The target is an AraC family transcriptional regulator from Fodinibius.

Target sequence: MQEKKYCYKPIHLKLSLNILKKNLKQITSVQDWARYMGYSRSYFSTSFSEHFGETPYKCLCRVRYTQLHKATLQYPYKTSRAIAAEIGLKDEQALYKFLKRHYETNFTELREKLLYDKEYNN

Starting minibinder: MEFLKKMTTKRLLNLIYYLNTGGKGKLPVNLSEEHQRLSDAAFDEVMRRHAAGVDVAKADQEEQ

The two are predicted to dock like this:
Amino acid sequence: MQEKKYCYKPIHLKLSLNILKKNLKQITSVQDWARYMGYSRSYFSTSFSEHFGETPYKCLCRVRYTQLHKATLQYPYKTSRAIAAEIGLKDEQALYKFLKRHYETNFTELREKLLYDKEYNN
Amino acid sequence: MEFLKKMTTKRLLNLIYYLNTGGKGKLPVNLSEEHQRLSDAAFDEVMRRHAAGVDVAKADQEEQ
């Protein structure tokens, strides 16, 4: 059990996405992501944007949304609290705010659309 | 994937970048299952070198 060693040697920024996806439940912020990569938040944010052309925050949101889709389809009957945990959000209120702020939707609507699309494509 | 172990760390990093961004620097890219497995396998090999003490943070900046 080694995930609490936050003074990592720096990891190349090209690996940022792999680090994020592998640790999505534990990376709850850009600060956490920077720590997993072995950088200060400031250096990580600047360097990430130079490498990828977008902020780490926007990338984090998009990765969470993609994983939310996958987790919902894989676990169609899990509670919203359990699904929130799959993407590094602490509870259903955080999930509600995430979906409302960034995607103008809620989990009930999203799940219904995803499960309908899955049924249509079988 | 034994060929990954024979690639330089620089080439592994470039492969990972290409797979994750489609070569255009845009994230995230939806990967095929095959490309996701390749990206993860290349990532695992880089992290193995990192644990063994190789400086992977600047490997793609070294010109010899």
């Amino acid at each position: 059990m080694q995930e609490k060693k936050y003074c990592y040697k720096p990891i190349h920024l090209k690996l940022s996405l792999n680090i994020l996806k592998k640790n999505l439940k534990q990376i709850t912020s850009v600060q956490d992501w920077a720590r997993y990569m072995g950088y200060s938040r400031s250096y990580f944010s600047t360097s990430f944007s130079e490498h990828f052309g977008e902020t780490p925050y926007k990338c984090l949101c998009r990765v969470r949304y993609t994983q939310l889709h996958k987790a919902t389809l894989q676990y169609p009957y899990k509670t919203s609290r359990a699904i929130a945990a799959e993407i590094g959000l602490k509870d259903e209120q955080a999930l509600y705010k995430f979906l409302k702020r960034h995607y103008e939707t809620n989990f009930t609507e999203l799940r219904e659309k995803l499960l309908y699309d899955k049924e249509y494509n079988n | 994937m034994e060929f990954l172990k024979k690639m330089t760390t620089k080439r592994l990093l470039n492969l990972i970048y290409y797979l994750n961004t489609g070569g255009k620097g845009k994230l995230p890219v939806n990967l095929s299952e095959e490309h996701q497995r390749l990206s993860d396998a290349a990532f695992d090999e880089v992290m193995r070198r990192h644990a063994a003490g190789v400086d992977v943070a600047k490997a793609d900046q070294e010109e010899q």

Every structure and binding verdict here comes from computed predictions of the interface, not from measurement.

## Round 1: L13F/F43D

The binder's Leu13, in helix 2, rests on target His12 and Leu15, while its Phe43, in helix 3, covers target Leu15, Asn18, Ile19 and Lys22. What does L13F/F43D do?

Prediction: The variant ranks far lower than the start and is discarded. It cannot be placed reliably on the target. A charge on a largely hydrophobic patch could be responsible, as could crowding at position 13.

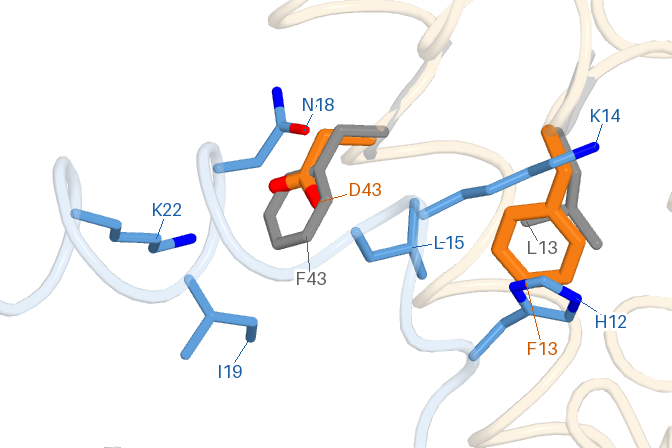
L13F/F43D laid onto the earlier pose near target His12, Leu15 and Ile19, with old side chains gray, new ones orange and target residues blue. These views use one predicted model apiece and draw its polar contacts as dashes; the text follows the consensus of the predictions, so the two can differ.

## Round 2: T21D

Thr21, in binder helix 2, leans on target Phe52. How does T21D fare?

Prediction: It underperforms in silico and is dropped. Asp21 makes no lasting contact, probably because a carboxylate suits an aromatic face less than threonine's methyl group does.

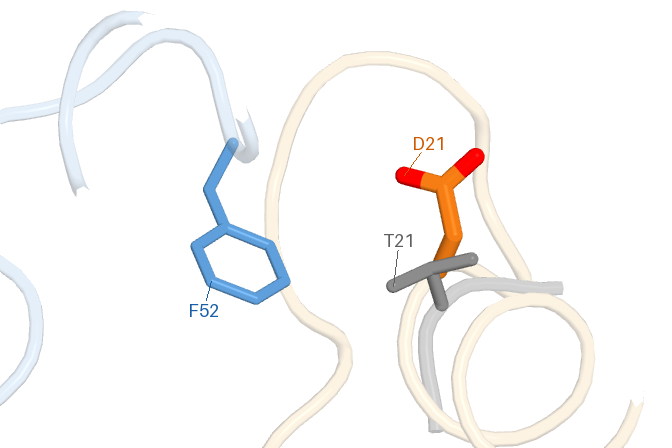
T21D beside target Phe52.

## Round 3: I16F

Ile16, also in helix 2, sits against target Leu15. What happens when I16F enlarges it?

Prediction: Binding is predicted to be far worse, so Ile16 stays. No dependable bound arrangement emerges, which suggests that the ring does not fit.

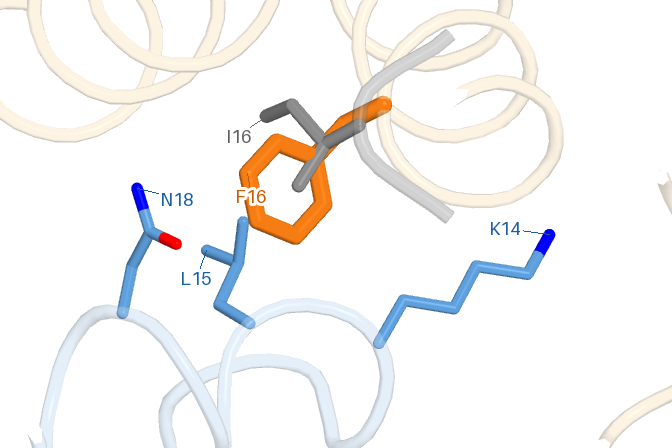
I16F near target Lys14, Leu15 and Asn18.

## Round 4: Y17F/F43L

Tyr17, in helix 2, touches target Lys14 and Phe52 and hydrogen-bonds to the backbone of target His51. Binder Phe43 spans the target's Leu15 and Ile19 patch. How does Y17F/F43L compare?

Prediction: It scores below the start and is set aside. Phe17 keeps its packing but lacks the hydrogen bond, and Leu43 misses target Ile19. Either loss could matter.

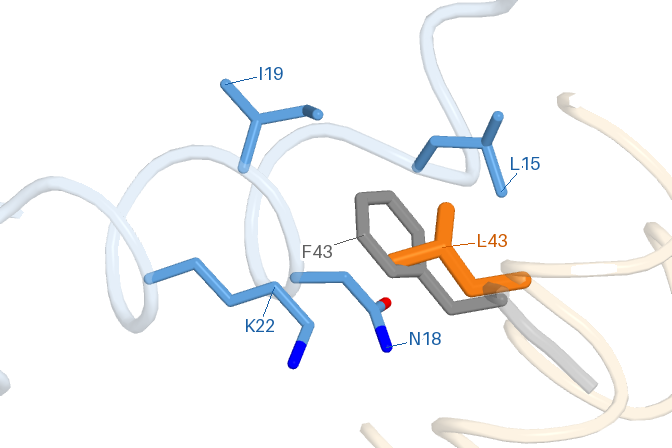
F43L facing target Leu15, Asn18, Ile19 and Lys22.

## Round 5: G25I/K58N

Binder loop residues Gly25 and Lys58 only graze target Phe52 and His12, respectively. What follows from G25I/K58N?

Prediction: A weaker binder is expected, and neither mutation is kept. Ile25 brushes target Phe52 and Gly53, while Asn58 has no stable partner. These marginal contacts do not explain the decline.

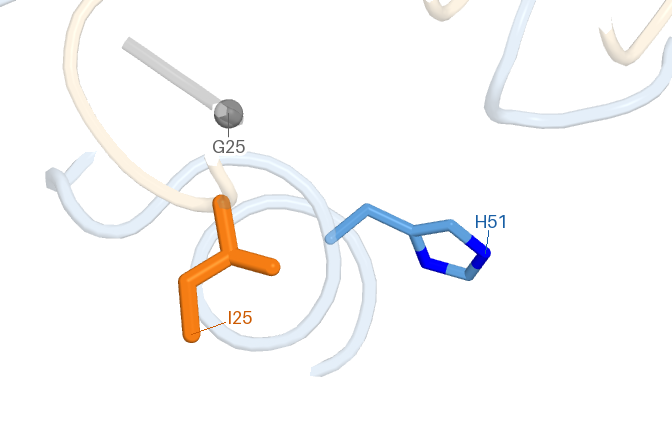
G25I near target His51.

## Round 6: F43L

Binder Phe43 lies across target Leu15, Asn18, Ile19 and Lys22. What does F43L do alone?

Prediction: It ranks lower, so phenylalanine remains. Leu43 retains the other contacts but loses Ile19, suggesting that this patch needs a broad side chain as well as a hydrophobic one.

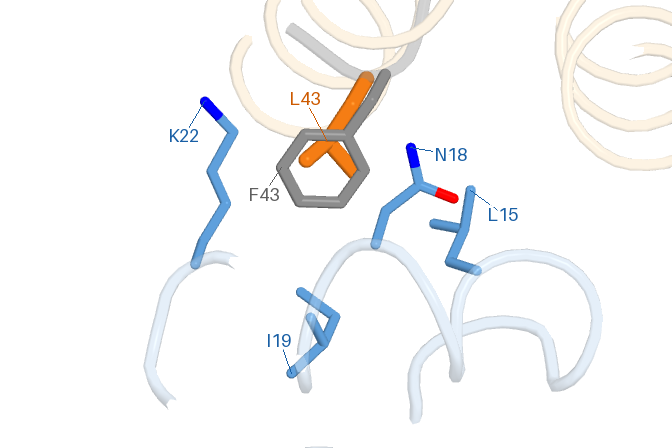
F43L against target Leu15, Asn18, Ile19 and Lys22.

## Round 7: N30I/F43L

Binder loop residue Asn30 just reaches target Thr66. What if it changes along with Phe43, on the target's Leu15 and Ile19 patch, in N30I/F43L?

Prediction: The pair is predicted to bind worse than the start and is dropped. Ile30 settles against Thr66, but Leu43 again misses Ile19, a loss the new packing apparently cannot repay.

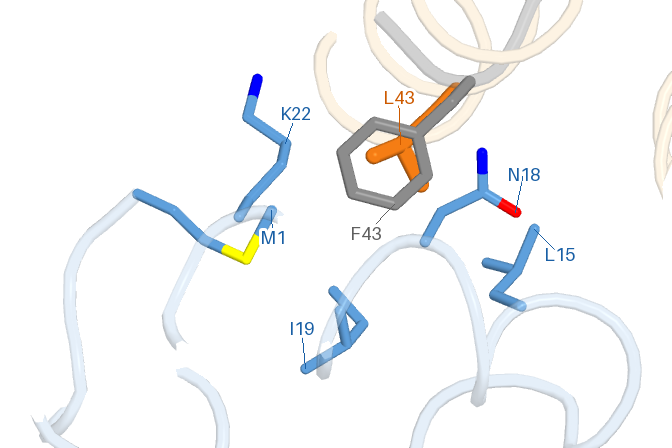
F43L among target Leu15, Asn18, Ile19 and Lys22.

## Round 8: K26R

Lys26, in the loop after binder helix 2, has no persistent target contact. Does K26R, which preserves the charge, matter?

Prediction: It outperforms the start in silico and becomes the best design so far. Arg26 has no steady partner either, so the contacts leave the gain unexplained.

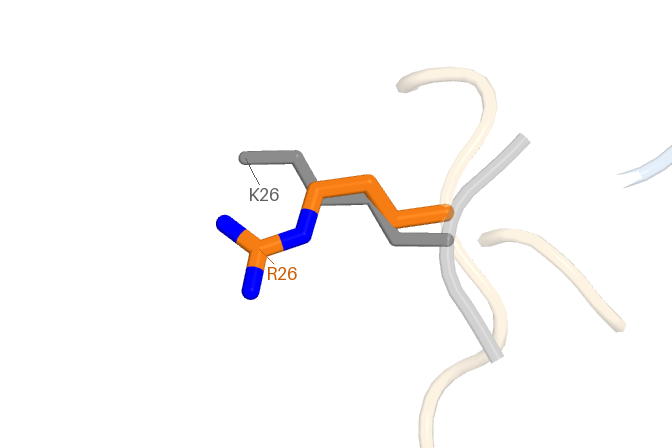
K26R, with no target residue near enough to draw.

## Round 9: F43H

F43H offers target Leu15, Asn18, Ile19 and Lys22 a different ring in place of binder Phe43. How does it do?

Prediction: It scores below the best design so far and is rejected. His43 reaches Ile19 but lets go of Leu15. The smaller, more polar ring probably covers the patch less well.

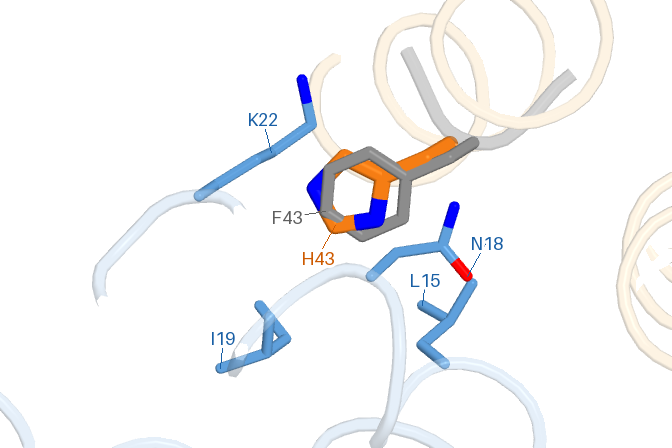
F43H beside target Leu15, Asn18, Ile19 and Lys22.

## Round 10: N14D/Y17E

In helix 2, Asn14 hydrogen-bonds to target Lys14, while Tyr17 touches target Lys14, His51 and Phe52 and bonds to the His51 backbone. What does N14D/Y17E bring?

Prediction: The ranking is about the same, and the pair is not adopted. Asp14 forms a salt bridge with Lys14, and Glu17 hydrogen-bonds to His51 but leaves Phe52. The charge pairing may offset lost packing.

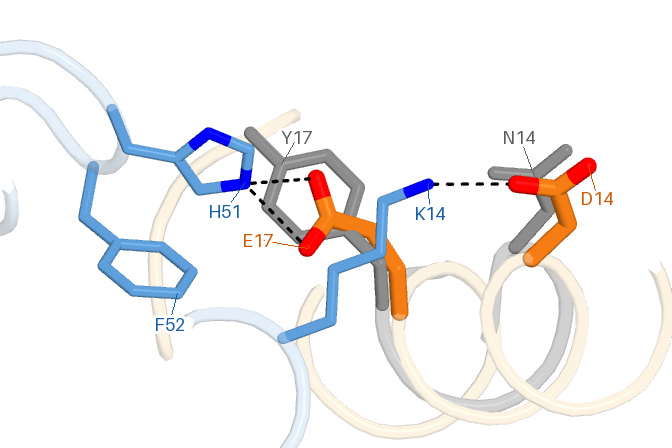
N14D/Y17E with target Lys14, His51 and Phe52.

## Round 11: N20L/K58I

Asn20, in helix 2, rests on target Leu17 and hydrogen-bonds to target Asn18, while binder loop residue Lys58 has no regular partner. How does N20L/K58I fare?

Prediction: It is expected to be a much weaker binder and is discarded. Leu20 only skims target Lys14, Leu17 and Asn18, and Ile58 stays unengaged. Leucine may fit this partly polar spot badly, though its effect is not isolated.

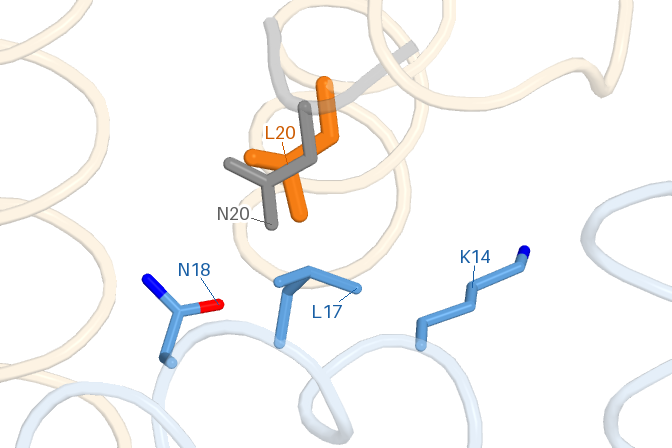
N20L near target Lys14, Leu17 and Asn18.

## Round 12: N20D/H50R

Binder Asn20 contacts target Leu17 and Asn18. His50, in helix 3, touches target Lys9 and Ile11, its backbone hydrogen-bonding to Lys9. What about N20D/H50R?

Prediction: The pair is predicted to bind better and is carried forward. Asp20 keeps Leu17 without the Asn18 hydrogen bond, so that bond seems dispensable. Arg50 retains the packing and bonds to the Lys9 backbone, despite their like charges. Binder Leu27 also gains a backbone bond to target Phe52. The new bonds may help, but neither mutation can be credited alone.

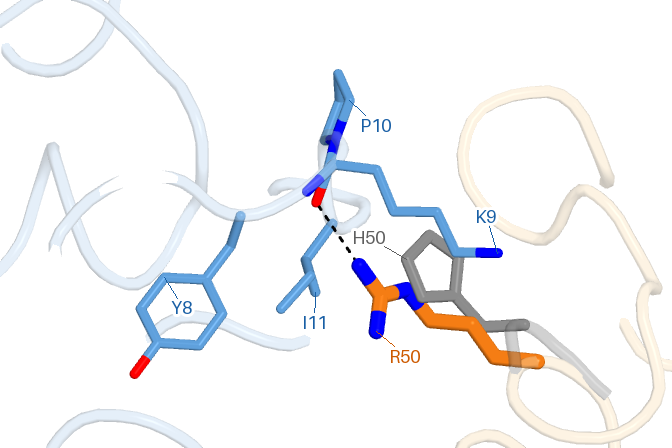
H50R beside target Tyr8, Lys9, Pro10 and Ile11.

## Round 13: L27P/P28L

In the binder's loop, Leu27 now pairs backbones with target Phe52 and touches target Gly53. Pro28 meets target Phe52 and Glu54, its backbone bonding to target Arg62. What happens when L27P/P28L swaps them?

Prediction: The swap ranks higher and is kept. Pro27 nestles among target Leu17, Phe52, Glu54 and Cys59 and takes over the bond to Arg62, which Leu28 merely grazes. Binder Arg26 now pairs with the Phe52 backbone. Shifting the rigid proline probably seats the loop more snugly.

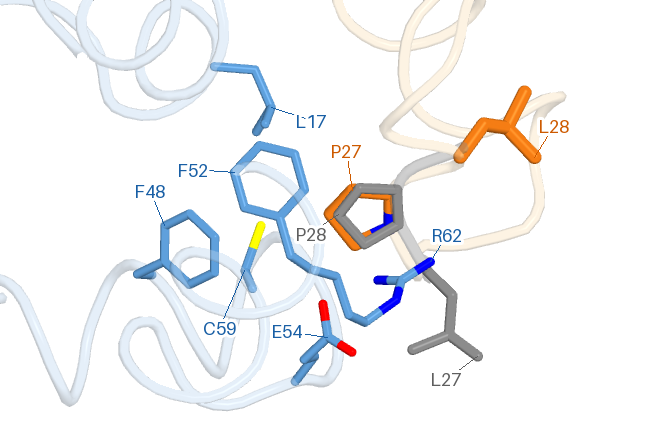
L27P/P28L near target Leu17, Phe52, Cys59 and Arg62, with the old binder laid onto the new pose.

## Round 14: H35D/V56I

His35, in helix 3, makes no sustained target contact, and binder loop residue Val56 brushes target His12. Does H35D/V56I shift anything?

Prediction: It roughly ties with the best design so far and is not retained. Asp35 stays unengaged and Ile56 only skims target His12 and Leu15, consistent with peripheral roles.

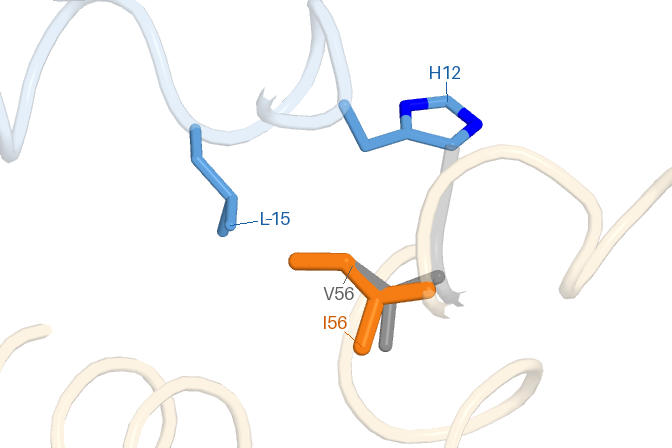
V56I near target His12 and Leu15.

## Round 15: I16V/V56I

Binder Ile16 presses on target Leu15, and binder Val56 lightly touches target His12. What comes of I16V/V56I?

Prediction: Predicted binding is about unchanged, and neither mutation is kept. Val16 still meets Leu15, while Ile56 rests on His12. Position 16 seems to tolerate trimming better than enlargement.

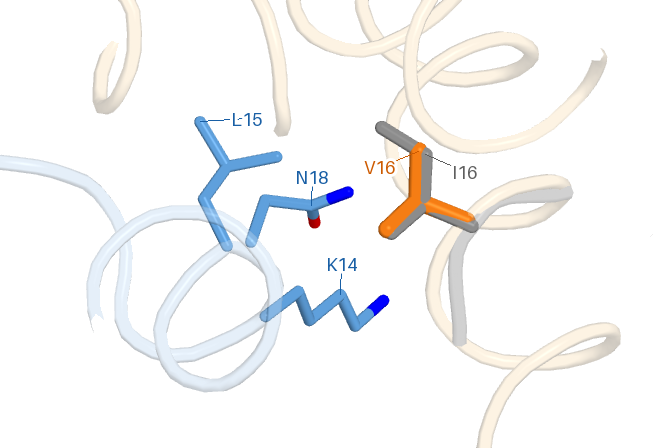
I16V beside target Lys14, Leu15 and Asn18.

## Round 16: E34K/V56I

Glu34, in helix 3, has no stable target partner, while binder Val56 grazes target His12. How does E34K/V56I, with its charge reversal, compare?

Prediction: It scores about level and is left behind. Ile56 now contacts target Ile11, but Lys34 finds no partner, perhaps explaining why its charge appears unimportant.

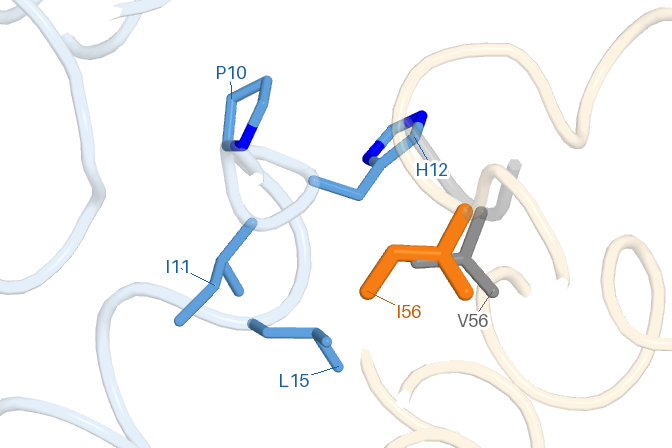
V56I among target Pro10, Ile11, His12 and Leu15.

## Round 17: N14D/I16V

In helix 2, Asn14 hydrogen-bonds to target Lys14 and Ile16 lies against target Leu15. What does N14D/I16V yield?

Prediction: The ranking hardly moves, so the best design so far stands. Val16 holds Leu15, and Asp14 makes a salt bridge to Lys14 as binder Asp60 loses its own. One charge pair may simply replace another.

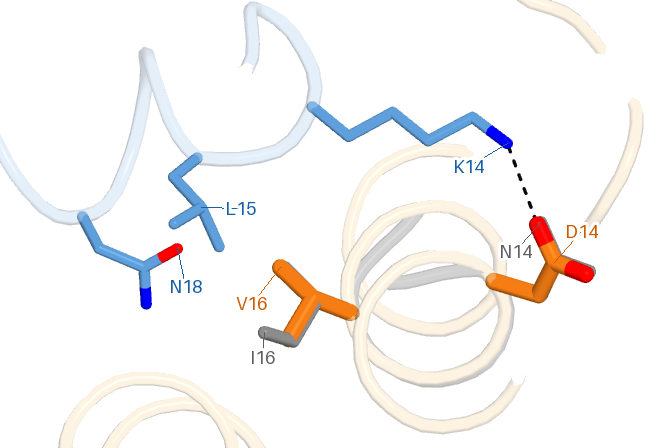
N14D/I16V with target Lys14, Leu15 and Asn18.

## Round 18: Y17L/N30T

Binder Tyr17 contacts target Lys14, His51 and Phe52, bonding to the His51 backbone. In the loop, Asn30 now rests on target Thr66 and hydrogen-bonds to target Lys70. Where does Y17L/N30T land?

Prediction: It underperforms in silico and is dropped. Leu17 loses His51, while Thr30 loses Lys70 and scarcely reaches Thr66. Either missing hydrogen bond could contribute.

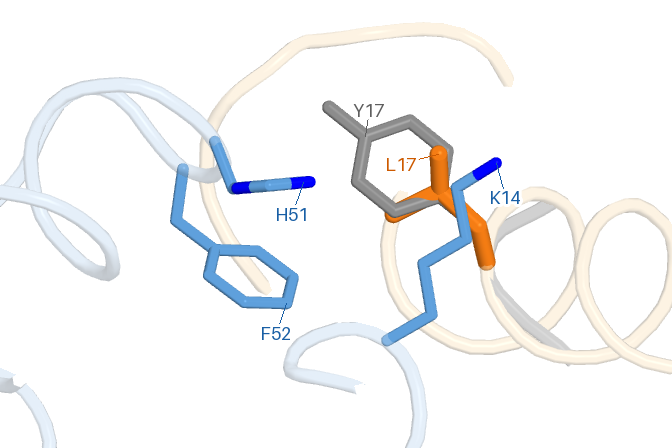
Y17L near target Lys14, His51 and Phe52.

## What the predictions favor

The best design overall comes from round 13. It carries N20D/K26R/L27P/P28L/H50R, ranks far higher than the start and has a confidently predicted interface.

Final sequence: MEFLKKMTTKRLLNLIYYLDTGGKGRPLVNLSEEHQRLSDAAFDEVMRRRAAGVDVAKADQEEQ

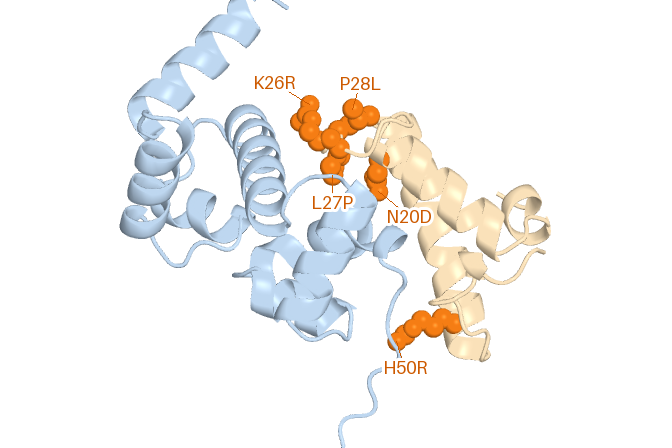
The final complex, with the target pale blue, the binder pale orange and side chains that differ from the start as orange spheres.

The predictions favor well-fitted hydrophobic cover around target Leu15 and Ile19: phenylalanine at binder position 43, supported by Leu13 and by isoleucine or valine at 16. Around target His51 and Phe52, they favor binder Thr21 and, more tentatively, a side chain at 17 that can hydrogen-bond to His51.

In the binder's loop, they favor Arg26 and the Pro27/Leu28 pair, with backbone bonds to target Phe52 and Arg62. Binder Asp20 and Arg50 are favored together, facing target Leu17 and Lys9, respectively. Position 14 appears to accept asparagine or aspartate opposite target Lys14.

They disfavor smaller or more polar residues at binder position 43, a bulky ring at 16, aspartate at 21 and possibly leucine at 20. Extra hydrophobic contact at position 56 brings no evident predicted gain.